Mutating an antibody Fv against argininosuccinate lyase

The target is argininosuccinate lyase from Acetobacteraceae, possibly a single domain: MRRRRLAILATAMLLSPLAAGGAQAQSRLDFSLANSTGYEINEVYVSPTSADAWGSDVLGQDTLPAGRATGIRFNPAASTCRWDMKVVYADGDTSEWRNLDLCRISRITLFWNRQAGTTRAVTE

The starting Fv, numbered sequentially along each of VH and VL: VH: EVQLVESGGGLIQPGGSLRLSCAASGLTLSKSAMHWVRQAPGKGLEWVSVLGTKGNTFYADSVKGRFTISRNNSKNTLYLQMNSLRAEDTAIYYCARRDDFGLDSWGQGTLVTVSS VL: DIQMTQSPSSVSASVGDRVTITCRASQGISNKLAWYQQKPGKAPQLLIYAASRLQSGVPPRFSGSGSGTDFTLTITSLQPEDFASYYCQQSKIGQAITFGGGTKVEIK

Structure prediction before any mutation:
Amino acid sequence: MRRRRLAILATAMLLSPLAAGGAQAQSRLDFSLANSTGYEINEVYVSPTSADAWGSDVLGQDTLPAGRATGIRFNPAASTCRWDMKVVYADGDTSEWRNLDLCRISRITLFWNRQAGTTRAVTE
Amino acid sequence: EVQLVESGGGLIQPGGSLRLSCAASGLTLSKSAMHWVRQAPGKGLEWVSVLGTKGNTFYADSVKGRFTISRNNSKNTLYLQMNSLRAEDTAIYYCARRDDFGLDSWGQGTLVTVSS
Amino acid sequence: DIQMTQSPSSVSASVGDRVTITCRASQGISNKLAWYQQKPGKAPQLLIYAASRLQSGVPPRFSGSGSGTDFTLTITSLQPEDFASYYCQQSKIGQAITFGGGTKVEIK
Repeated sequence: MRRRRLAILATAMLLSPLAAGGAQAQSRLDFSLANSTGYEINEVYVSPTSADAWGSDVLGQDTLPAGRATGIRFNPAASTCRWDMKVVYADGDTSEWRNLDLCRISRITLFWNRQAGTTRAVTE
Repeated sequence: EVQLVESGGGLIQPGGSLRLSCAASGLTLSKSAMHWVRQAPGKGLEWVSVLGTKGNTFYADSVKGRFTISRNNSKNTLYLQMNSLRAEDTAIYYCARRDDFGLDSWGQGTLVTVSS
Repeated sequence: DIQMTQSPSSVSASVGDRVTITCRASQGISNKLAWYQQKPGKAPQLLIYAASRLQSGVPPRFSGSGSGTDFTLTITSLQPEDFASYYCQQSKIGQAITFGGGTKVEIK
């Protein structure tokens, strides 16, 4: 059930373009990840569902604070639509979502579901 | 092989201070959430503190304001600075690594005794 | 804080017996529950994670079940090396990690 991946794969790239005129090629897989859990997210991993290991933390040295969003960017050469995502919180707890159709999803918002005791992902 | 070795425990009077160390080998401390868990003699396990991979810290209410968790990445060593010690802080203190599964690696513990 | 109520606090049993230990959370924790085994004078060891998944090297006589608030650890045929203390533990984001009070399994 739980998946752990160590592969260095065709990868997501987290970008916050601060410089004018520095555009990167867009991928249809790119999406906005919004953190509405109320908790800081330390790490984000994405990998193709067909792969058997996670790549690098796409936040790099940064975190995704509660109430904030970030763009998750993909290598334009990436050709598959189905991806898994894992987030790691500051205390080491994790949440995973499998088989996300990133060819159709442009936004994922994470909410804390107190009744279930889990983080829910709402896709758009 | 992952190894965690705690040190720095001992006998101290109430109000005193101690610093515990947890030397790690077989893992890079900065890549895991690292925890302190304590166990009073004859009692159960009590979570104390966590240091997250990006430097964020959290503490049990019973130790907030008195204990500080930190690490030195170049020495691959986790610390627990304990100030204003009380008799109820008497325990074996374990360091533990959190992975996706839980606290999967534990040290053997170091005993702290707080008594007059 | 999430309170974990573990029972029984102790059980006397013989080799070959079935032992059942329960853990109840004061609010829903999904499957975010682990079980630990601790032998006297030793550090705890992770036994079961995600309520029902066995850690590597754990014998199949151990099993975990439950979700939400009610969880069970079962040992289906107790062996001499299983006489130990057992703890449940929850870890929910943004919450203090909480252990159950423990269950000591003793030889009858």

All structures and binding effects described here are model predictions, not experimental findings.

1. The first mutant is VL Lys32Ala. The lysine rests against target Asp93, forms a salt bridge with it and hydrogen-bonds to the Thr94 backbone. Predicted affinity decreases sharply, and the model finds no reliable bound arrangement. Alanine offers neither charge nor reach, which probably explains the loss. The starting design remains the current lead.

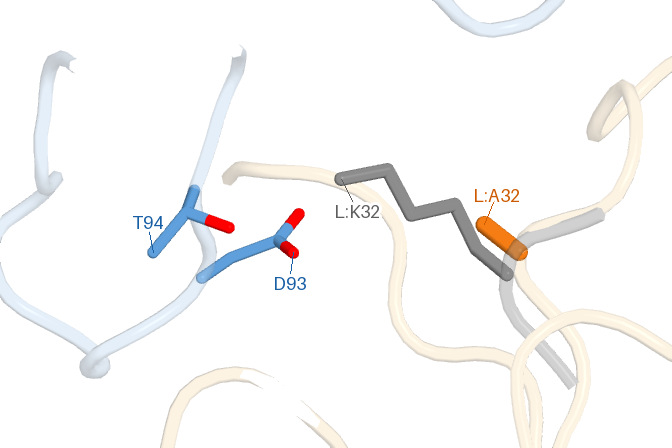
VL Lys32Ala beside target Asp93 and Thr94, with the old side chain gray, the new one orange and target residues blue. The close-ups each come from a single predicted structure, whose polar contacts are dashed; a bond that most other predictions lack is treated as absent in the text.

2. VH Gly52Pro + VL Gly94Asn replaces two glycines, the first grazing target Asn42 and Ala90, the second Tyr39 and Asp91. The calculation disfavors the pair, which is dropped. No dependable complex emerges; either site may need glycine's small size or backbone freedom.

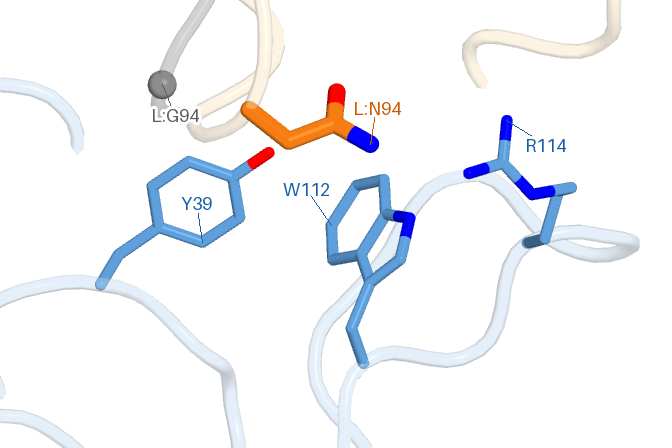
VL Gly94Asn with target Tyr39, Trp112 and Arg114.

3. In VH Thr53Ser + VL Lys92Gln, the outgoing threonine hydrogen-bonds to target Glu43, and the lysine lies against target Trp112. The mutant is more likely to bind, by the model, and becomes the current lead. Serine keeps the hydrogen bond, while glutamine retains Trp112 and also reaches target Gly117. A neutral amide may fit this patch better, though neither mutation is tested alone.

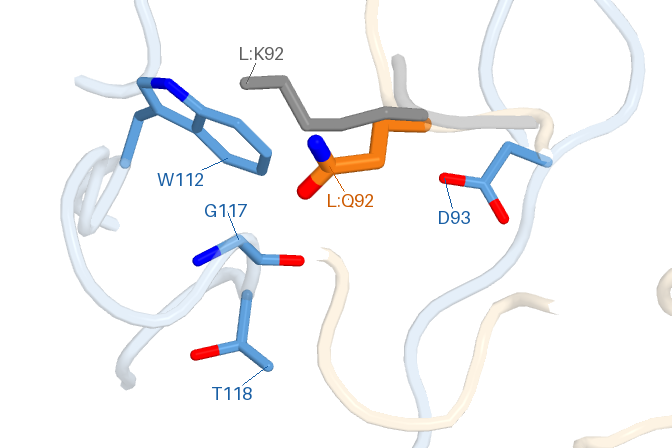
VL Lys92Gln with target Asp93, Trp112, Gly117 and Thr118.

4. Next comes VH Ala33Pro + VH Asn56Asp. The alanine only brushes target Ala90, Asp91 and Gly92, whereas the asparagine hydrogen-bonds to target Glu40 and Asn42 and contacts Ala90. The pair is computed to be strongly unfavorable and is discarded. Its placement is uncertain, but aspartate would remove a hydrogen-bond donor and put negative charge beside Glu40. Proline might also distort CDR-H1.

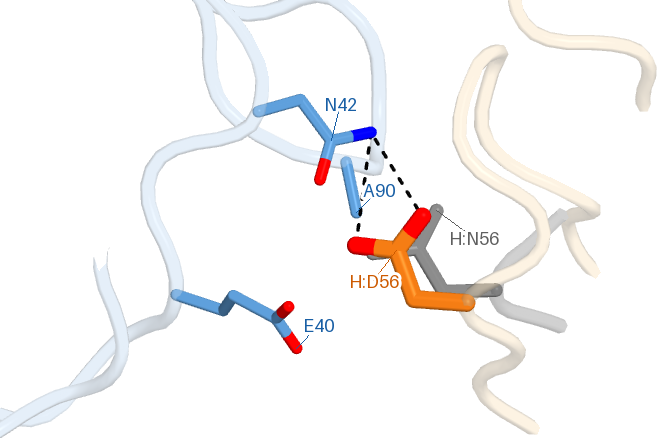
VH Asn56Asp with target Glu40, Asn42 and Ala90.

5. VH Ala33Ile + VH Phe101Tyr + VL Ser30Met changes the same alanine, a phenylalanine with no consistent contact in the current lead, and a serine skimming target Ala116 to Thr118. Predicted affinity decreases, so none is kept. Isoleucine meets target Gly92, methionine meets Thr118, and tyrosine stays unengaged. VH Arg98 gains a hydrogen bond to the Gly92 backbone but loses its packing and salt bridge with target Asp93, and VH His35 loses its bond to the target Asp91 backbone. The branched isoleucine may be displacing useful neighbors.

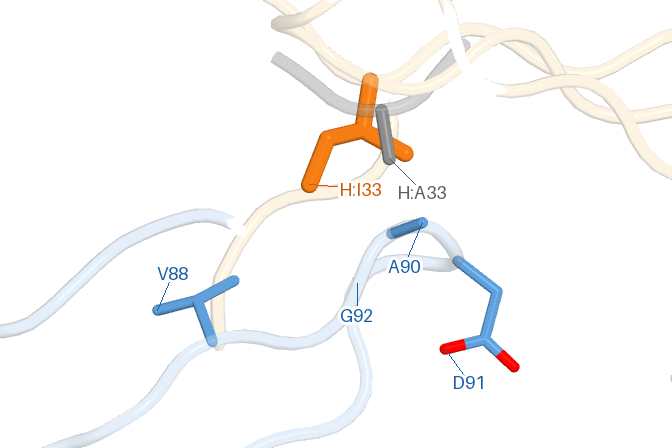
VH Ala33Ile with target Val88, Ala90, Asp91 and Gly92.

6. Consider VH Lys54Ser + VH Asp100Glu. The CDR-H2 lysine salt-bridges to target Asp57, hydrogen-bonds to the backbones of Asn42, Gly60 and Asp62, and lies against Asn42, Gln61 and Thr63. The aspartate has no stable partner at this stage. The mutations are predicted to destabilize the complex greatly and are set aside. No clear binding mode remains, plausibly because serine cannot deliver a positive charge into that oxygen-rich site.

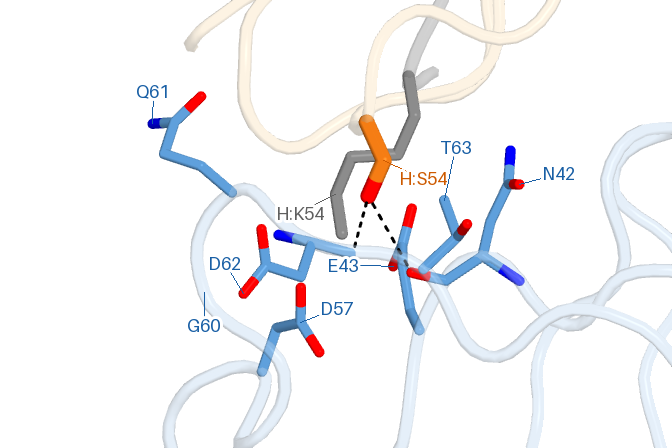
VH Lys54Ser with target Asn42, Asp57 and Gly60 to Thr63.

7. VH Ala33Asn + VL Ile93Arg revisits the alanine and replaces a CDR-L3 isoleucine that nestles against target Tyr39, Tyr89 and Trp112, its backbone hydrogen-bonded to target Asp93. The calculation favors this mutant, making it the current lead. Arginine preserves those contacts, adds packing and a salt bridge with Asp93, and hydrogen-bonds to target Ser95 and Thr119. Asparagine contacts target Gly92, and target Asp91 gains packing from VH Phe58 while losing its bond to VH His35. Arginine may suit this site because its hydrocarbon stem covers the aromatics while its tip reaches polar partners.

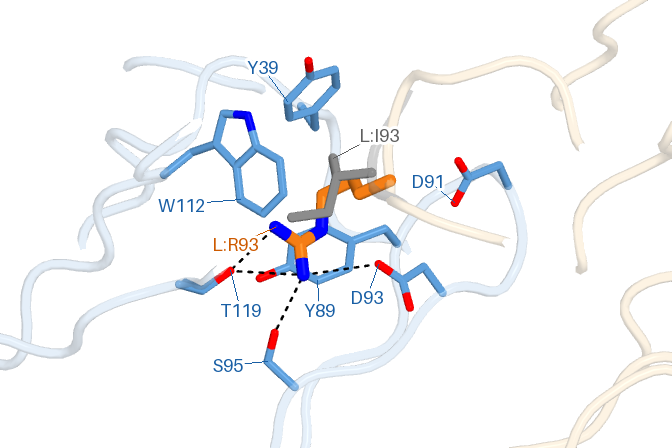
VL Ile93Arg with target Tyr39, Tyr89, Asp93, Ser95, Trp112 and Thr119.

8. VH Arg98Ile + VH Asp100Leu + VL Gln92Arg alters both CDR3 loops. VH Arg98 hydrogen-bonds to the target backbone at Asp91 and Gly92 and pairs with Asp93. VH Asp100 now salt-bridges to target Lys86, although near the like-charged Glu96, and the glutamine touches target Trp112 and Gly117. By the model, this mutant is far less likely to bind, and the current lead stands. The Fv cannot be placed reliably, perhaps because hydrophobic replacements leave target charges unpaired.

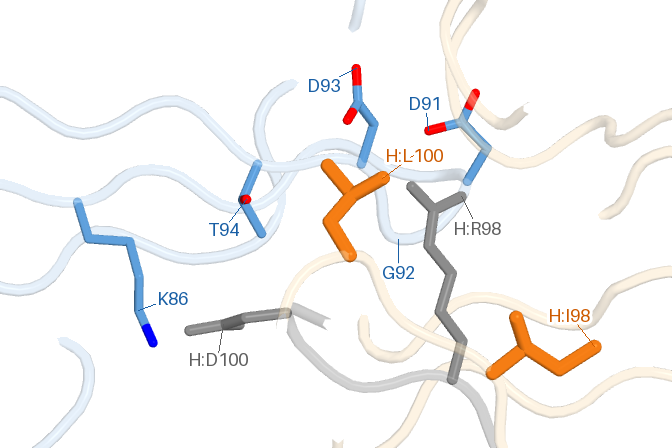
VH Arg98Ile + VH Asp100Leu overlaid on the earlier pose, with target Lys86 and Asp91 to Thr94.

9. VL Lys32Arg + VL Arg93Glu changes two residues that salt-bridge to target Asp93. The lysine also bonds to the target Thr94 backbone, and the arginine covers the aromatic patch. Predicted affinity decreases steeply, and both mutations are abandoned. There is no trustworthy structure to inspect, but repulsion between glutamate and Asp93 is a reasonable suspect. Whether VL position 32 tolerates arginine remains open.

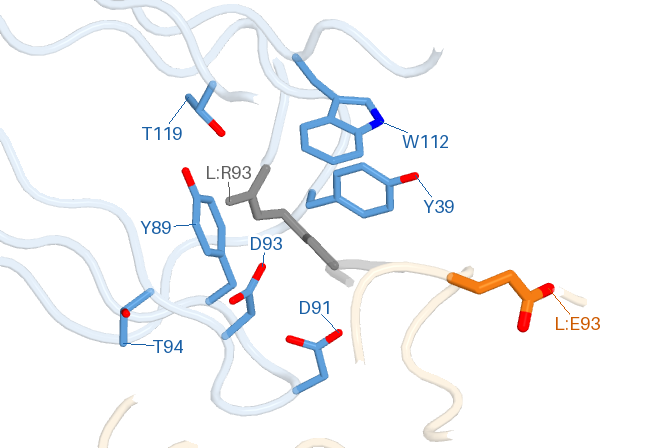
VL Arg93Glu overlaid on the earlier pose, with target Tyr39, Tyr89, Asp93 and Trp112.

10. VH His35Tyr replaces a CDR-H1 histidine that now only grazes target Asp91. The mutation is predicted to stabilize the complex and joins the current lead. Tyrosine hydrogen-bonds to the Asp91 backbone, and VH Val50 settles against that same residue. The longer side chain probably spans a gap that histidine bridges only inconsistently.

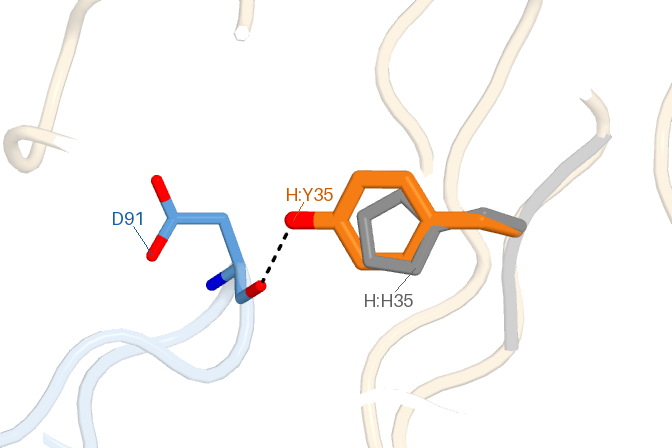
VH His35Tyr with target Asp91.

11. VH Asn33Ala restores the original residue where asparagine rests on target Gly92. Predicted affinity is essentially unchanged, so asparagine stays. Alanine makes only faint contact with target Asp91 and Gly92, while hydrogen bonds appear from VH Ser53 to target Asn42 and from VL Gln55 to target Arg3. Asparagine thus looks dispensable, suggesting that VL Ile93Arg supplies most of the gain in mutant 7.

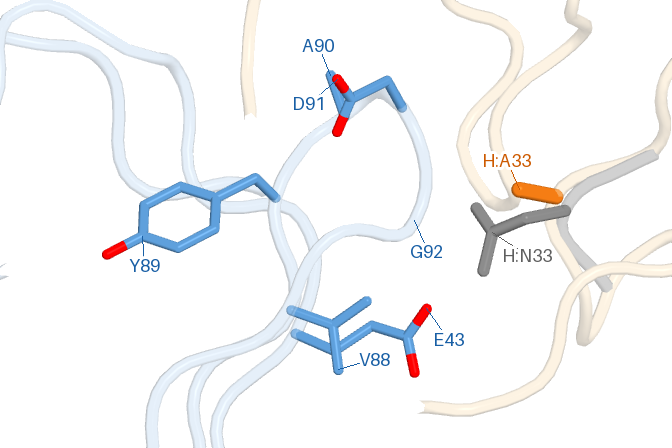
VH Asn33Ala with target Glu43 and Val88 to Gly92.

12. In VH Val50Ile + VL Gly28Val + VL Ser91Thr, the original valine contacts target Asp91, the glycine skims target Arg114 to Gly117, and the serine brushes target Asp93. The combination is computed to be favorable and becomes the current lead. Isoleucine and threonine keep their predecessors' contacts, while VL Val28 now leans on target Ala116. This small hydrophobic contact could explain the gain, but the three effects cannot be separated.

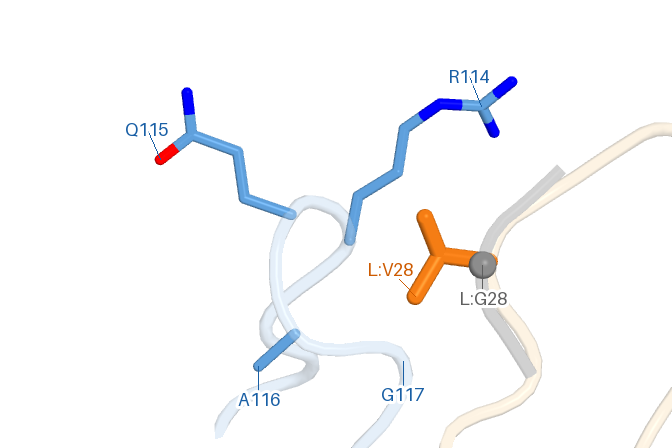
VL Gly28Val with target Arg114 to Gly117.

13. VH Gly52Ser + VH Lys54Val changes the glycine beside target Asn42 and Ala90 and the lysine that engages target Asp57 and the nearby backbone. The calculation strongly disfavors the pair, and it is not retained. No convincing complex is modelled. Valine, like serine at VH position 54, lacks the length and charge that site appears to need, and crowding at VH position 52 may contribute.

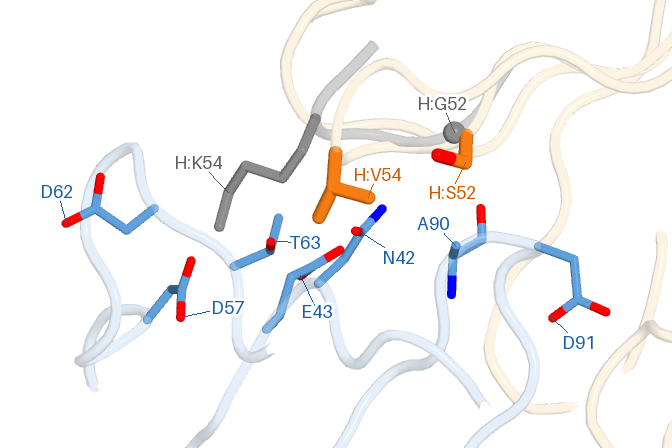
VH Gly52Ser + VH Lys54Val overlaid on the earlier pose, with target Asn42, Asp57, Asp62 and Ala90.

14. VH Gly52Tyr + VH Asp100Glu + VL Val28Arg replaces that glycine again, the aspartate that pairs with target Lys86 and touches Thr94, and the valine on target Ala116. The mutant is much less likely to bind, by the model, leaving the current lead in place. Its geometry is unresolved, so contacts cannot identify the cause. One possibility is that tyrosine finds no room where glycine fits.

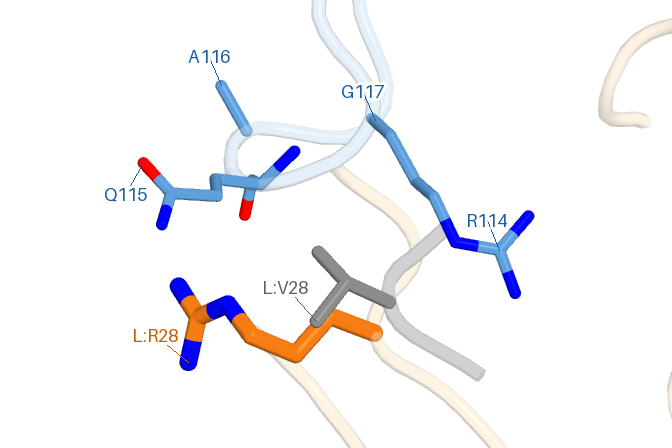
VL Val28Arg overlaid on the earlier pose, with target Arg114 to Gly117.

15. VH Asn56Arg + VH Phe58Lys + VL Gly94Arg introduces three positive charges. The asparagine bonds to target Glu40 and Asn42, the phenylalanine covers target Ala90 and Asp91, and the glycine's backbone now hydrogen-bonds to Asp91. These mutations are predicted to destabilize the complex severely and are rejected. The model settles on no clear arrangement. Even near acidic residues, added positive charge apparently cannot replace a close fit.

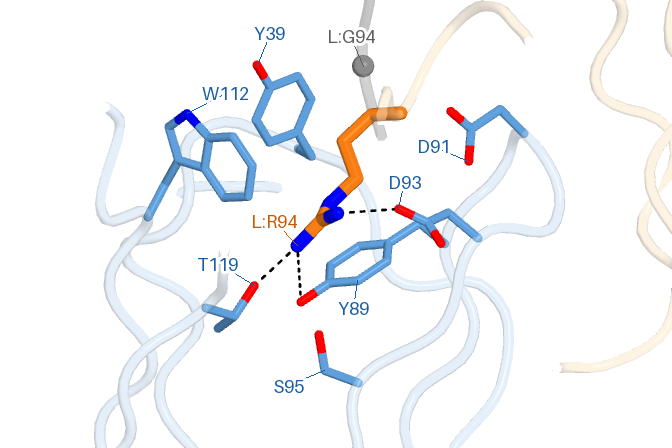
VL Gly94Arg with target Tyr39, Tyr89, Asp91, Asp93 and Trp112.

16. VH Lys54Thr + VH Phe58Tyr + VL Ser30Tyr exchanges the lysine paired with target Asp57, the phenylalanine over target Ala90 and Asp91, and a serine now hydrogen-bonded to the target Gly117 backbone. The result is computed to be highly unfavorable, and the current lead is retained. No reliable structure emerges. Losing the lysine is the likeliest cause, given mutants 6 and 13, although either tyrosine could add crowding.

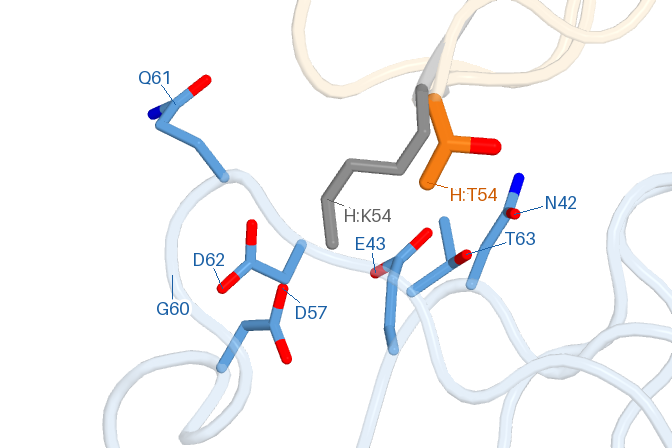
VH Lys54Thr overlaid on the earlier pose, with target Asn42, Asp57 and Gly60 to Thr63.

The best design is mutant 12, with a confidently modelled interface and predicted binding far better than at the start. It carries VH Ala33Asn + His35Tyr + Val50Ile + Thr53Ser and VL Gly28Val + Ser91Thr + Lys92Gln + Ile93Arg.

Its sequence is: VH: EVQLVESGGGLIQPGGSLRLSCAASGLTLSKSNMYWVRQAPGKGLEWVSILGSKGNTFYADSVKGRFTISRNNSKNTLYLQMNSLRAEDTAIYYCARRDDFGLDSWGQGTLVTVSS VL: DIQMTQSPSSVSASVGDRVTITCRASQVISNKLAWYQQKPGKAPQLLIYAASRLQSGVPPRFSGSGSGTDFTLTITSLQPEDFASYYCQQTQRGQAITFGGGTKVEIK

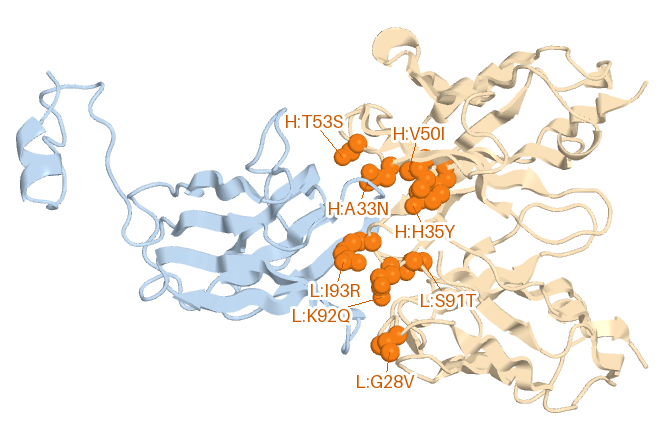
The final complex, with the target pale blue, the binder pale orange and side chains that differ from the start as orange spheres.

Against this target, the predictions favor precisely placed charges. VL Lys32 and VH Arg98 pair with target Asp93, VH Lys54 reaches target Asp57 and the surrounding backbone, and VH Asp100 meets target Lys86. Of these, only VL Lys32 is tested alone. Arginine appears to suit VL position 93, against target Tyr39, Tyr89 and Trp112, although its salt bridge and side-chain hydrogen bonds do not persist in the final model.

Around target Ala90 and Asp91, the calculations favor a hydrogen-bonding tyrosine at VH position 35, supported by hydrophobic side chains at VH positions 50 and 58. Small, neutral donors at VH positions 53 and 56 serve target Glu43 and Glu40. VL Val28, Ser30 and Gln92 supply modest packing and hydrogen bonds around target Ala116 and Gly117.

The predictions argue against removing the paired charges, placing acids at VH position 56 or VL position 93, putting proline or isoleucine at VH position 33, and replacing VH Gly52 or VL Gly94. Most of these cautions come from combined mutations, so each individual preference remains an inference.